How does a small helical protein grip a surface that mixes oily and charged side chains? The target, an HPt domain-containing protein from Chitiniphilus eburneus, offers leucines, a methionine and a phenylalanine alongside acidic, basic and amide groups. A binder has to cover the first kind without stranding the second away from water.

The target sequence is: MTRILRCMRVSGRSATNRAIIPQPVASSVTGDFLQRYSEPISKPNSDGAPMPPQPIDAQVIAQEVASVDAMLAQLHVQVGMDLRTELVMAFLPLLQETLRTLPPALEAGDADQVINLSHKLKGAALQLGAERLASGCREIELAGRQGLMGHAESSFGEVRQLSLGLLSGLRAH

The starting binder, a minibinder of 64 residues, is: DIEEAFEDLLDKVEFLIDVFESIMRRHRGGSPRRREQRVRERRFMFALIAFRLLEFLREVESSS

Structure prediction before any mutation:
Amino acid sequence: MTRILRCMRVSGRSATNRAIIPQPVASSVTGDFLQRYSEPISKPNSDGAPMPPQPIDAQVIAQEVASVDAMLAQLHVQVGMDLRTELVMAFLPLLQETLRTLPPALEAGDADQVINLSHKLKGAALQLGAERLASGCREIELAGRQGLMGHAESSFGEVRQLSLGLLSGLRAH
Amino acid sequence: DIEEAFEDLLDKVEFLIDVFESIMRRHRGGSPRRREQRVRERRFMFALIAFRLLEFLREVESSS
């Protein structure tokens, strides 16, 4: 019995399209439909406050760090010991390894590696209460199992920024 | 969904196995107090696995 019980057909993140902002007008002078946009999935904003180009909102990153802190506090209560150091010491290297190895696997269309890396990071994210990260990893894993490498690559943009934010936020305490 | 909850349990436990391996790889020839702390840490990692299992079993019960 080959147990591939990760047959999650339902991604948790449906219909967040309200955050989609139209891209700038193409430079069009060459007369082609400029589709060589190279922007990541993150969107610039012009809410009157200056924002760096194309990051996930820093508040979203802070919320993800806070979610991890809340889970660690809950586990401390339920288990009777603070396990922050042990869990974070295992989590940060996994984030770094995934950031280093998942992009080449996506680029090569290596579905097995995409599935393996996203699955492993998903488990860590679930355990630590990084819910947005876990959801993004689940989408990448599902796309990998379906051979939809374009969708997997699109979903990696958010996972990458959440991972970088968690690396920074959890090291800082 | 019970199947999703079970997969989530398995995924969390897989990570905890990695945490156990990380603890065991760290060399600690240090003081007896530090060794005793690592023994306590491993025991509470088992308690965490048990907590996640109990969490899953409650999900099964609530789905009647």

Every structure here is predicted, and every effect rests on a computed rating of the interface rather than a measurement. Each trial makes its replacements in the template, the best binder so far.

## Trial 1: D1S+E4I+F15L

What happens with D1S+E4I+F15L? Binder D1 has no lasting partner, E4 forms a salt bridge with target R138, and F15 nestles among target A90, F91, G123, A124, Q127 and L128. The set is predicted to destabilize the complex severely, and no reliable binding arrangement emerges. Losing the charge pair or the ring could be responsible.

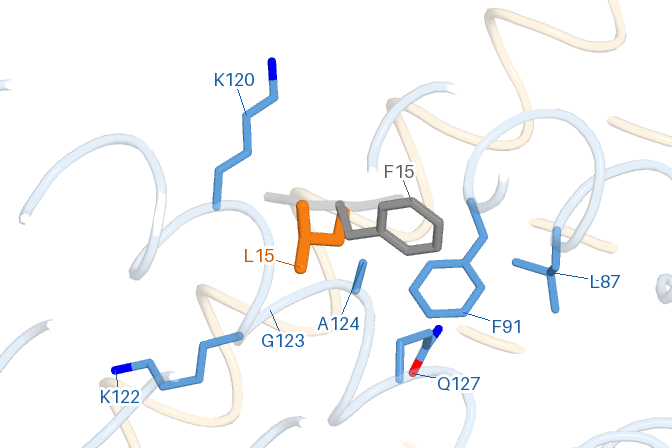
F15L is laid onto the template's pose near target F91, A124 and Q127, with the old side chain gray, the new one orange and the target blue. In every panel, a dashed line is a polar contact in that particular model; the discussion ignores those that don't recur across predictions.

## Trial 2: E4D+R52K

Is E4D+R52K, which preserves both charges, a fair exchange? Binder E4 pairs with target R138, while R52 hydrogen-bonds to target Q127, including its backbone. The variant is expected to be a far weaker binder, and its placement is uncertain. Aspartate has less reach and lysine fewer hydrogen-bond donors, though either explanation is conjecture.

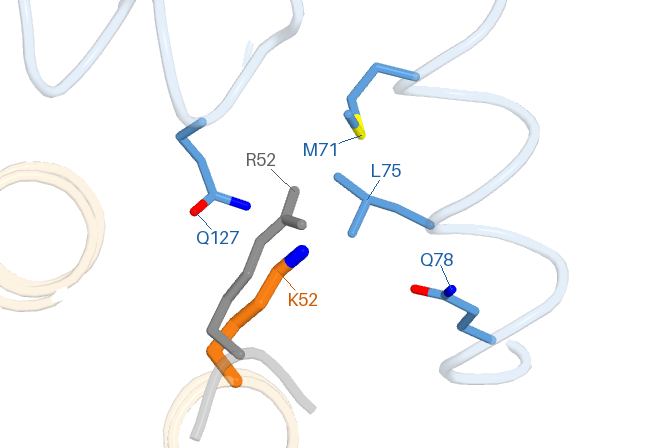
R52K is shown with target L75, Q78 and Q127.

## Trial 3: L54A

Does L54A matter, when binder L54 makes no consistent contact with the target? Predicted stability stays about the same. A54 is equally uninvolved, although the binder shifts, V19 leaving target E86 and F44 leaving target V79. The starting design remains the template.

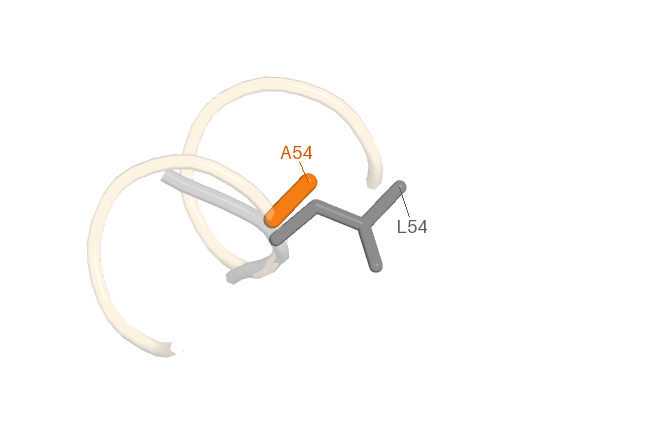
L54A is shown with the old binder laid onto the new pose and no target residue close enough to draw.

## Trial 4: E7F+L16I+V19F+F44Y

How does the ring-rich E7F+L16I+V19F+F44Y fare? Binder E7 is unengaged, L16 rests against target Q127, V19 against E86, and F44 against V79, M81 and L83. A large destabilization of the complex is predicted.

F7 finds no partner, I16 keeps target Q127, F19 adds L87 and A90, and Y44 holds only M81. The binder moves, and its F15 loses target A90 and L128, so the added bulk may unseat existing packing.

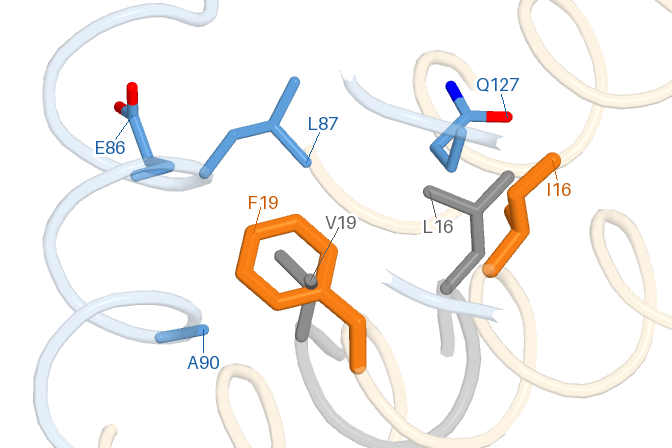
V19F and L16I appear with target E86, L87, A90 and Q127.

## Trial 5: D11A+K12F+F44A+R52K

And what of D11A+K12F+F44A+R52K? Binder D11 hydrogen-bonds to target H119 and pairs with K122, and binder K12 lies along target L126 and Q127. F44 and R52 sit as before. This variant is expected to be a weaker binder.

A11 merely touches target H119, F12 meets G123, Q127 and L128, A44 retains M81 and L83, and K52 still hydrogen-bonds to Q127. In the shifted pose, binder E14 loses target H119, and F15 and L16 lose Q127, perhaps outweighing new salt bridges elsewhere.

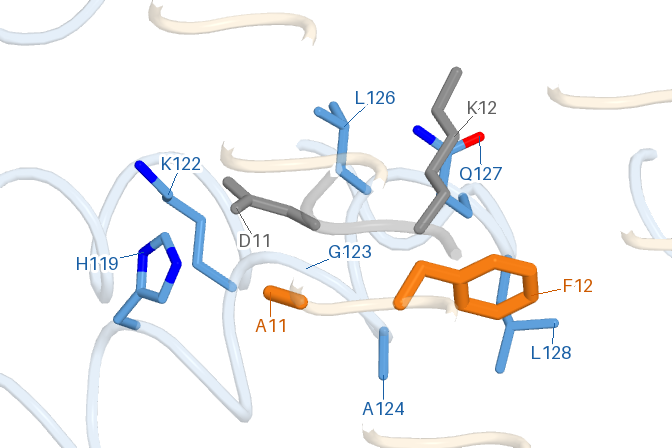
K12F and D11A appear with target H119, K122, L126 and Q127.

## Trial 6: D8M+D11S+K12Q+V19I

What follows from D8M+D11S+K12Q+V19I? Binder D8 touches target L126 and pairs with R138, D11 engages H119 and K122, K12 lies by L126 and Q127, and V19 meets E86. Together they are predicted to destabilize the complex greatly, leaving no trustworthy pose. Stripping acids from a helix that faces basic residues is a plausible cause.

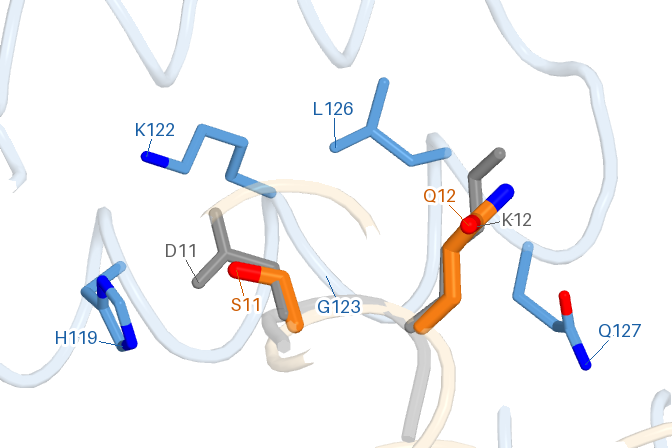
K12Q and D11S are laid onto the template's pose beside target H119, K122 and Q127.

## Trial 7: E7D+F15E+L48N

How does the interface take E7D+F15E+L48N? Binder E7 is free of the target, F15 occupies the pocket by target F91 and A124, and L48 covers target L75 and V79. A much weaker binder is expected, with no dependable placement. Putting a charge and an amide against oily surfaces probably sheds their water with little in return.

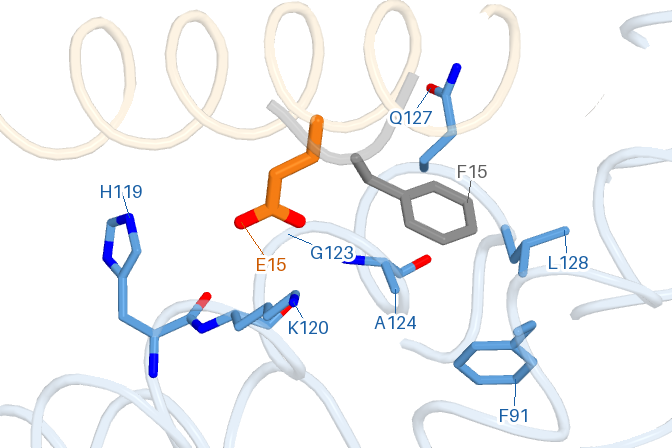
F15E is laid onto the template's pose among target F91, A124 and L128.

## Trial 8: F44G

What does F44G do, removing the binder ring that lies against target V79, M81 and L83? It is predicted to stabilize the complex, and the variant becomes the template.

G44 only grazes those residues. The binder resettles, and its L48 reaches target L87 and Q127, while binder E4 and I23 lose target R138 and E86, respectively. The ring may have been propping the second helix away from a better fit.

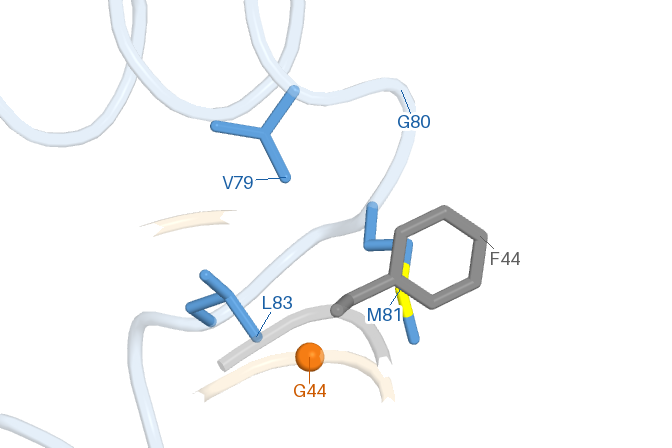
F44G is shown beside target V79, M81 and L83.

## Trial 9: K12F

What does K12F do alone, where the binder's lysine runs along target L126 and Q127? The model predicts a sharply destabilized complex and cannot place the binder with confidence. A flexible chain with a water-loving tip may suit this spot better than a rigid ring.

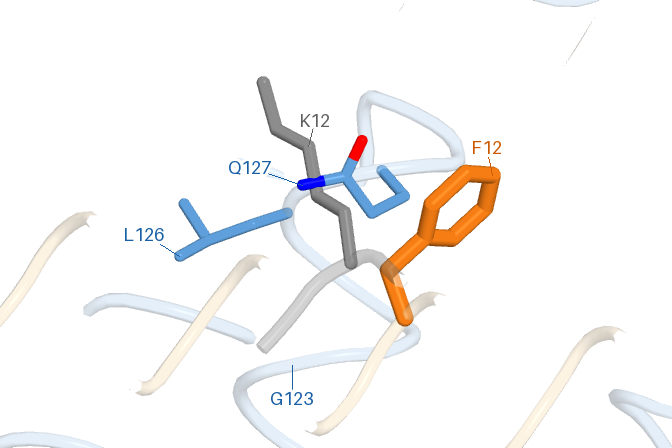
K12F is shown with target G123, L126 and Q127.

## Trial 10: D11V

Does D11V change things, given the aspartate's hydrogen bond to target H119 and salt bridge to K122? The variant is expected to bind about as well, and the template stays. V11 leans on target H119, K122 and G123, and the backbone of binder K12 gains a hydrogen bond to target Q127. These gains seem to offset the lost polar bonds.

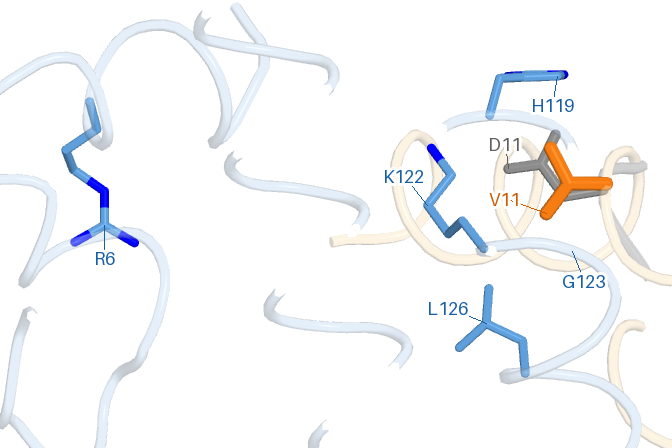
D11V is shown with target H119, K122 and G123.

## Trial 11: E14A+L16F

Where does E14A+L16F lead? Binder E14 hydrogen-bonds to target H119, and L16 rests against target Q127. The pair is predicted to destabilize the complex heavily, and no credible pose remains. A missing hydrogen bond, crowding at target Q127, or both could account for it.

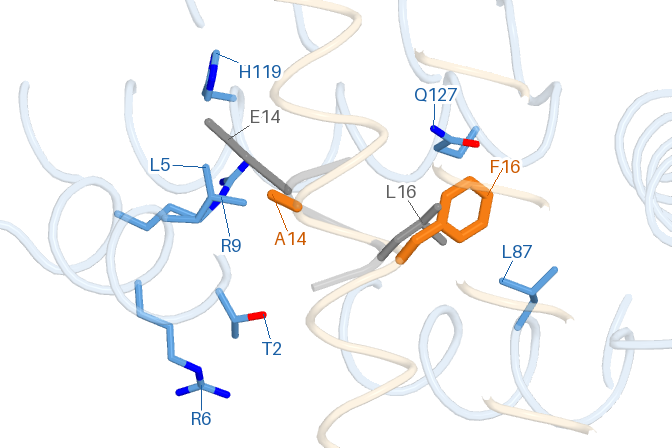
E14A and L16F appear with target R9, H119 and Q127.

## Trial 12: M45V+L54A

What comes of M45V+L54A? Binder M45 contacts target L83 and E86, while L54 stays clear of the target. The result is expected to be a stronger binder, and both replacements enter the template.

V45 just brushes target L83, and A54 touches nothing on the target. L54A was neutral on an earlier template, which suggests, without proving, that a smaller residue at 45 eases the fit.

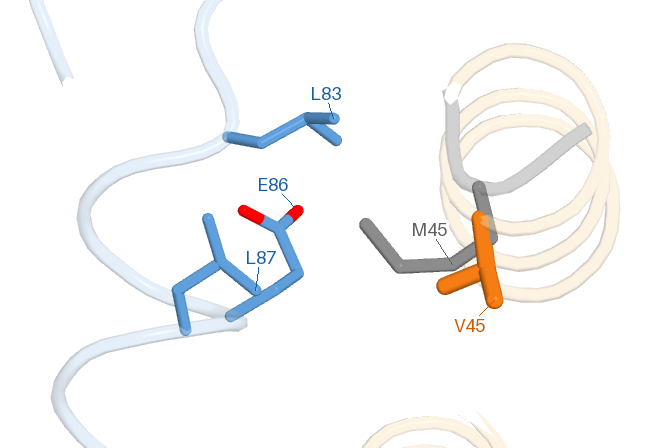
M45V is shown with target L83, E86 and L87.

## Trial 13: F6R+E41K+F46M+F51L

What would you expect from F6R+E41K+F46M+F51L? Binder F6 and F46 lack regular partners, E41 sits against the like-charged target E86, and F51 covers target L75, Q78 and V79. The combination is predicted to stabilize the complex and is carried forward.

K41 forms a salt bridge with target E86, hydrogen-bonds to the D82 backbone and touches M81. R6 and M46 remain unengaged, L51 keeps only target Q78, and binder R52 loses its bond to the target Q127 backbone. Turning repulsion into attraction is the likeliest benefit, though it is not tested alone.

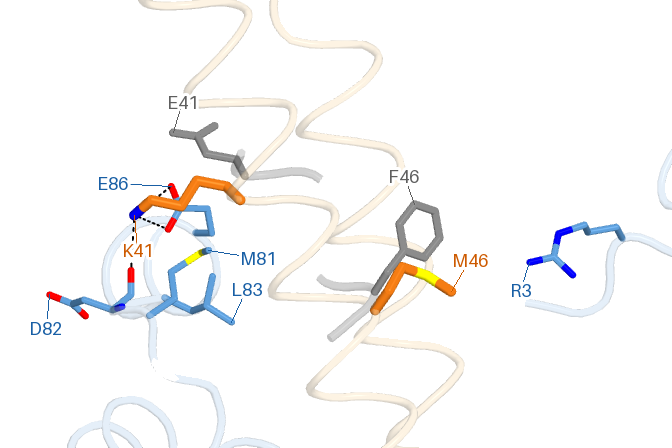
E41K and F46M appear with target M81, D82 and E86.

## Trial 14: L16Q

Binder L16 lies against target Q127, so how does L16Q, offering amide to amide, turn out? It is expected to be a far weaker binder, with no convincing placement. Leucine's shape and oiliness may matter more than a possible hydrogen bond, consistent with the poor showing of variants carrying I16 or F16.

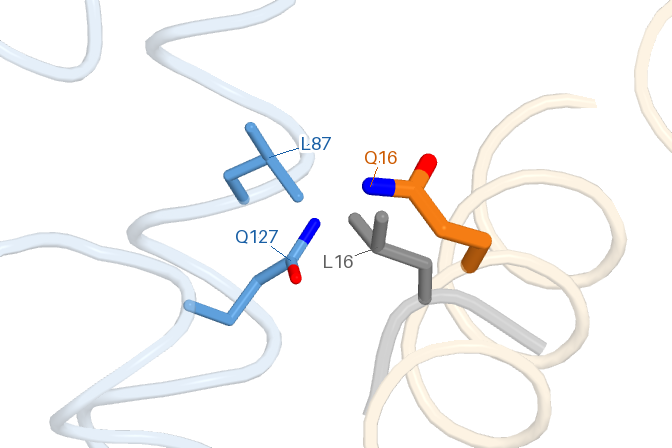
L16Q is shown with target L87 and Q127.

## Trial 15: D1S+K12F+L48I

What is the effect of D1S+K12F+L48I? Binder D1 is unengaged, K12 borders target L126 and Q127, and L48 contacts target L75, V79 and L87. The prediction is a destabilized complex.

S1 stays free, F12 meets target Q127 and L128, and I48 trades target V79 for L83. Binder D8, E14 and F15 lose target R138, H119 and Q127, respectively. K12F is the natural suspect, given its result alone.

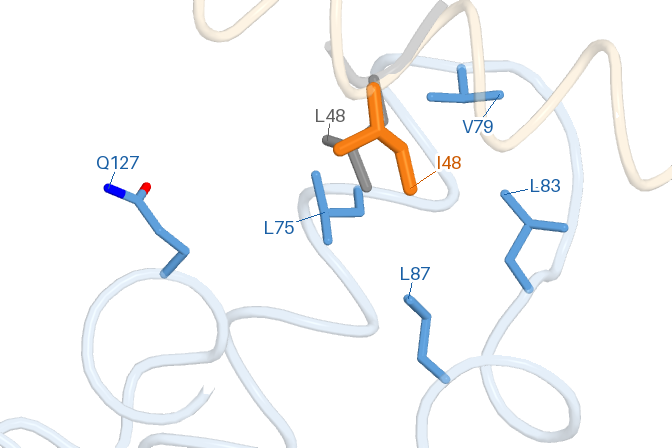
L48I is shown with target L75, V79, L83 and L87.

## Trial 16: F15L

Is F15L on its own an even trade in the pocket where the binder's ring meets target A90, F91, A124 and Q127? It is predicted to destabilize the complex drastically, leaving the binder's position unresolved. Leucine is oily too, so the pocket apparently needs the size or flatness of the ring.

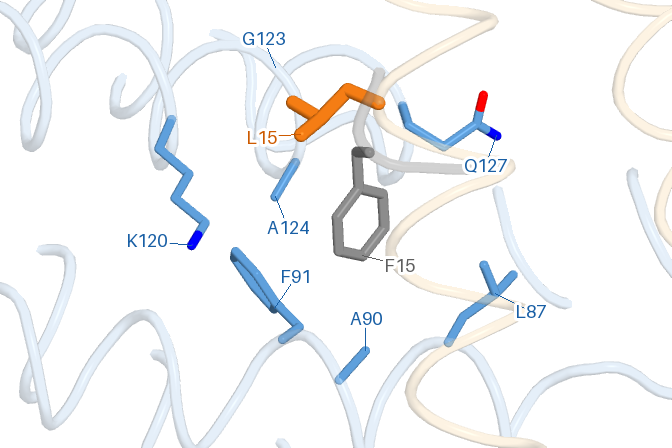
F15L is laid onto the template's pose near target A90, F91, A124 and Q127.

## Trial 17: F15I+I17V+K41A

How about F15I+I17V+K41A? Binder F15 fills that pocket, I17 touches target M1, and K41 engages target M81, D82 and E86. The variant is expected to be a much weaker binder.

In a shifted pose, I15 contacts target G123, A124 and Q127 but misses A90 and F91, while V17 and A41 have no stable partners. An underfilled pocket and a lost salt bridge probably both contribute.

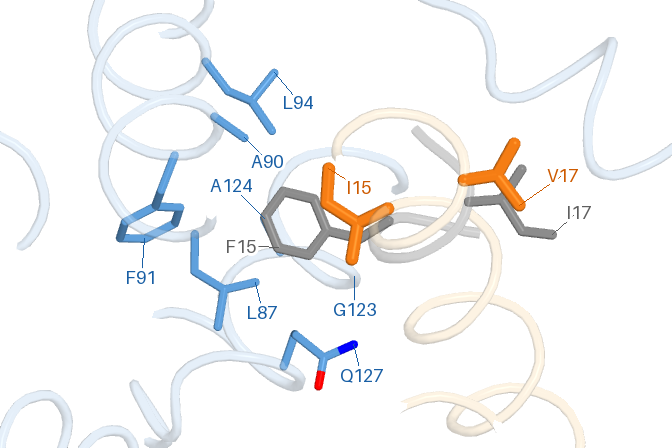
F15I and I17V appear with target A90, F91, A124 and Q127.

## Trial 18: A5Q+F20A+L48I

What does A5Q+F20A+L48I bring? Binder A5 and F20 make no persistent target contact, and L48 lies against target L75, V79 and L87. These replacements are predicted to stabilize the complex, and all are kept.

Q5 and A20 remain out of contact, and I48 meets target L75, L83 and L87. Binder K41 gains target L83, and binder A47 gains target V79. The second helix may sit more snugly, but the contacts do not reveal which replacement is responsible.

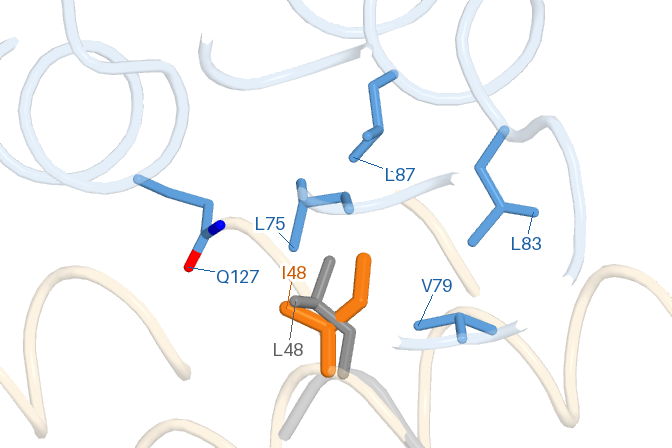
L48I is shown among target L75, V79, L83 and L87.

## What the predictions favor

The best design comes from trial 18 and is expected to be a far stronger binder than the start. It carries A5Q+F6R+F20A+E41K+F44G+M45V+F46M+L48I+F51L+L54A.

Its sequence is: DIEEQREDLLDKVEFLIDVAESIMRRHRGGSPRRREQRVRKRRGVMAIIALRLAEFLREVESSS

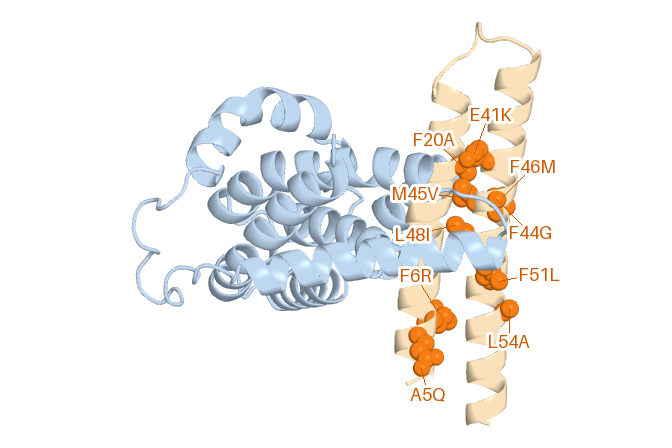
The final complex shows the target in pale blue and the binder in pale orange, with side chains that differ from the start as orange spheres.

So what does this target want? On the binder's first helix, the predictions favor phenylalanine at 15, in the pocket by target A90, F91 and A124, with lysine at 12 and leucine at 16 against target Q127. Around them, binder acids E4 and D8 pair with target R138, while D11 and E14 engage target R9 and H119, and D11 also K122. Position 11 accepts valine, and the other acids are never tested singly.

On the second helix, the predictions favor lysine at 41 opposite target E86, small residues at 44 and 45, and a branched oily side chain at 48 against target L75, L83 and L87, with binder R52 hydrogen-bonding to target Q127. Of these preferences, only glycine at 44 is tested alone.

In the binder, the predictions argue against shrinking or charging position 15, putting a ring at 12 or an amide at 16, crowding position 44, and facing target E86 with an acid at 41.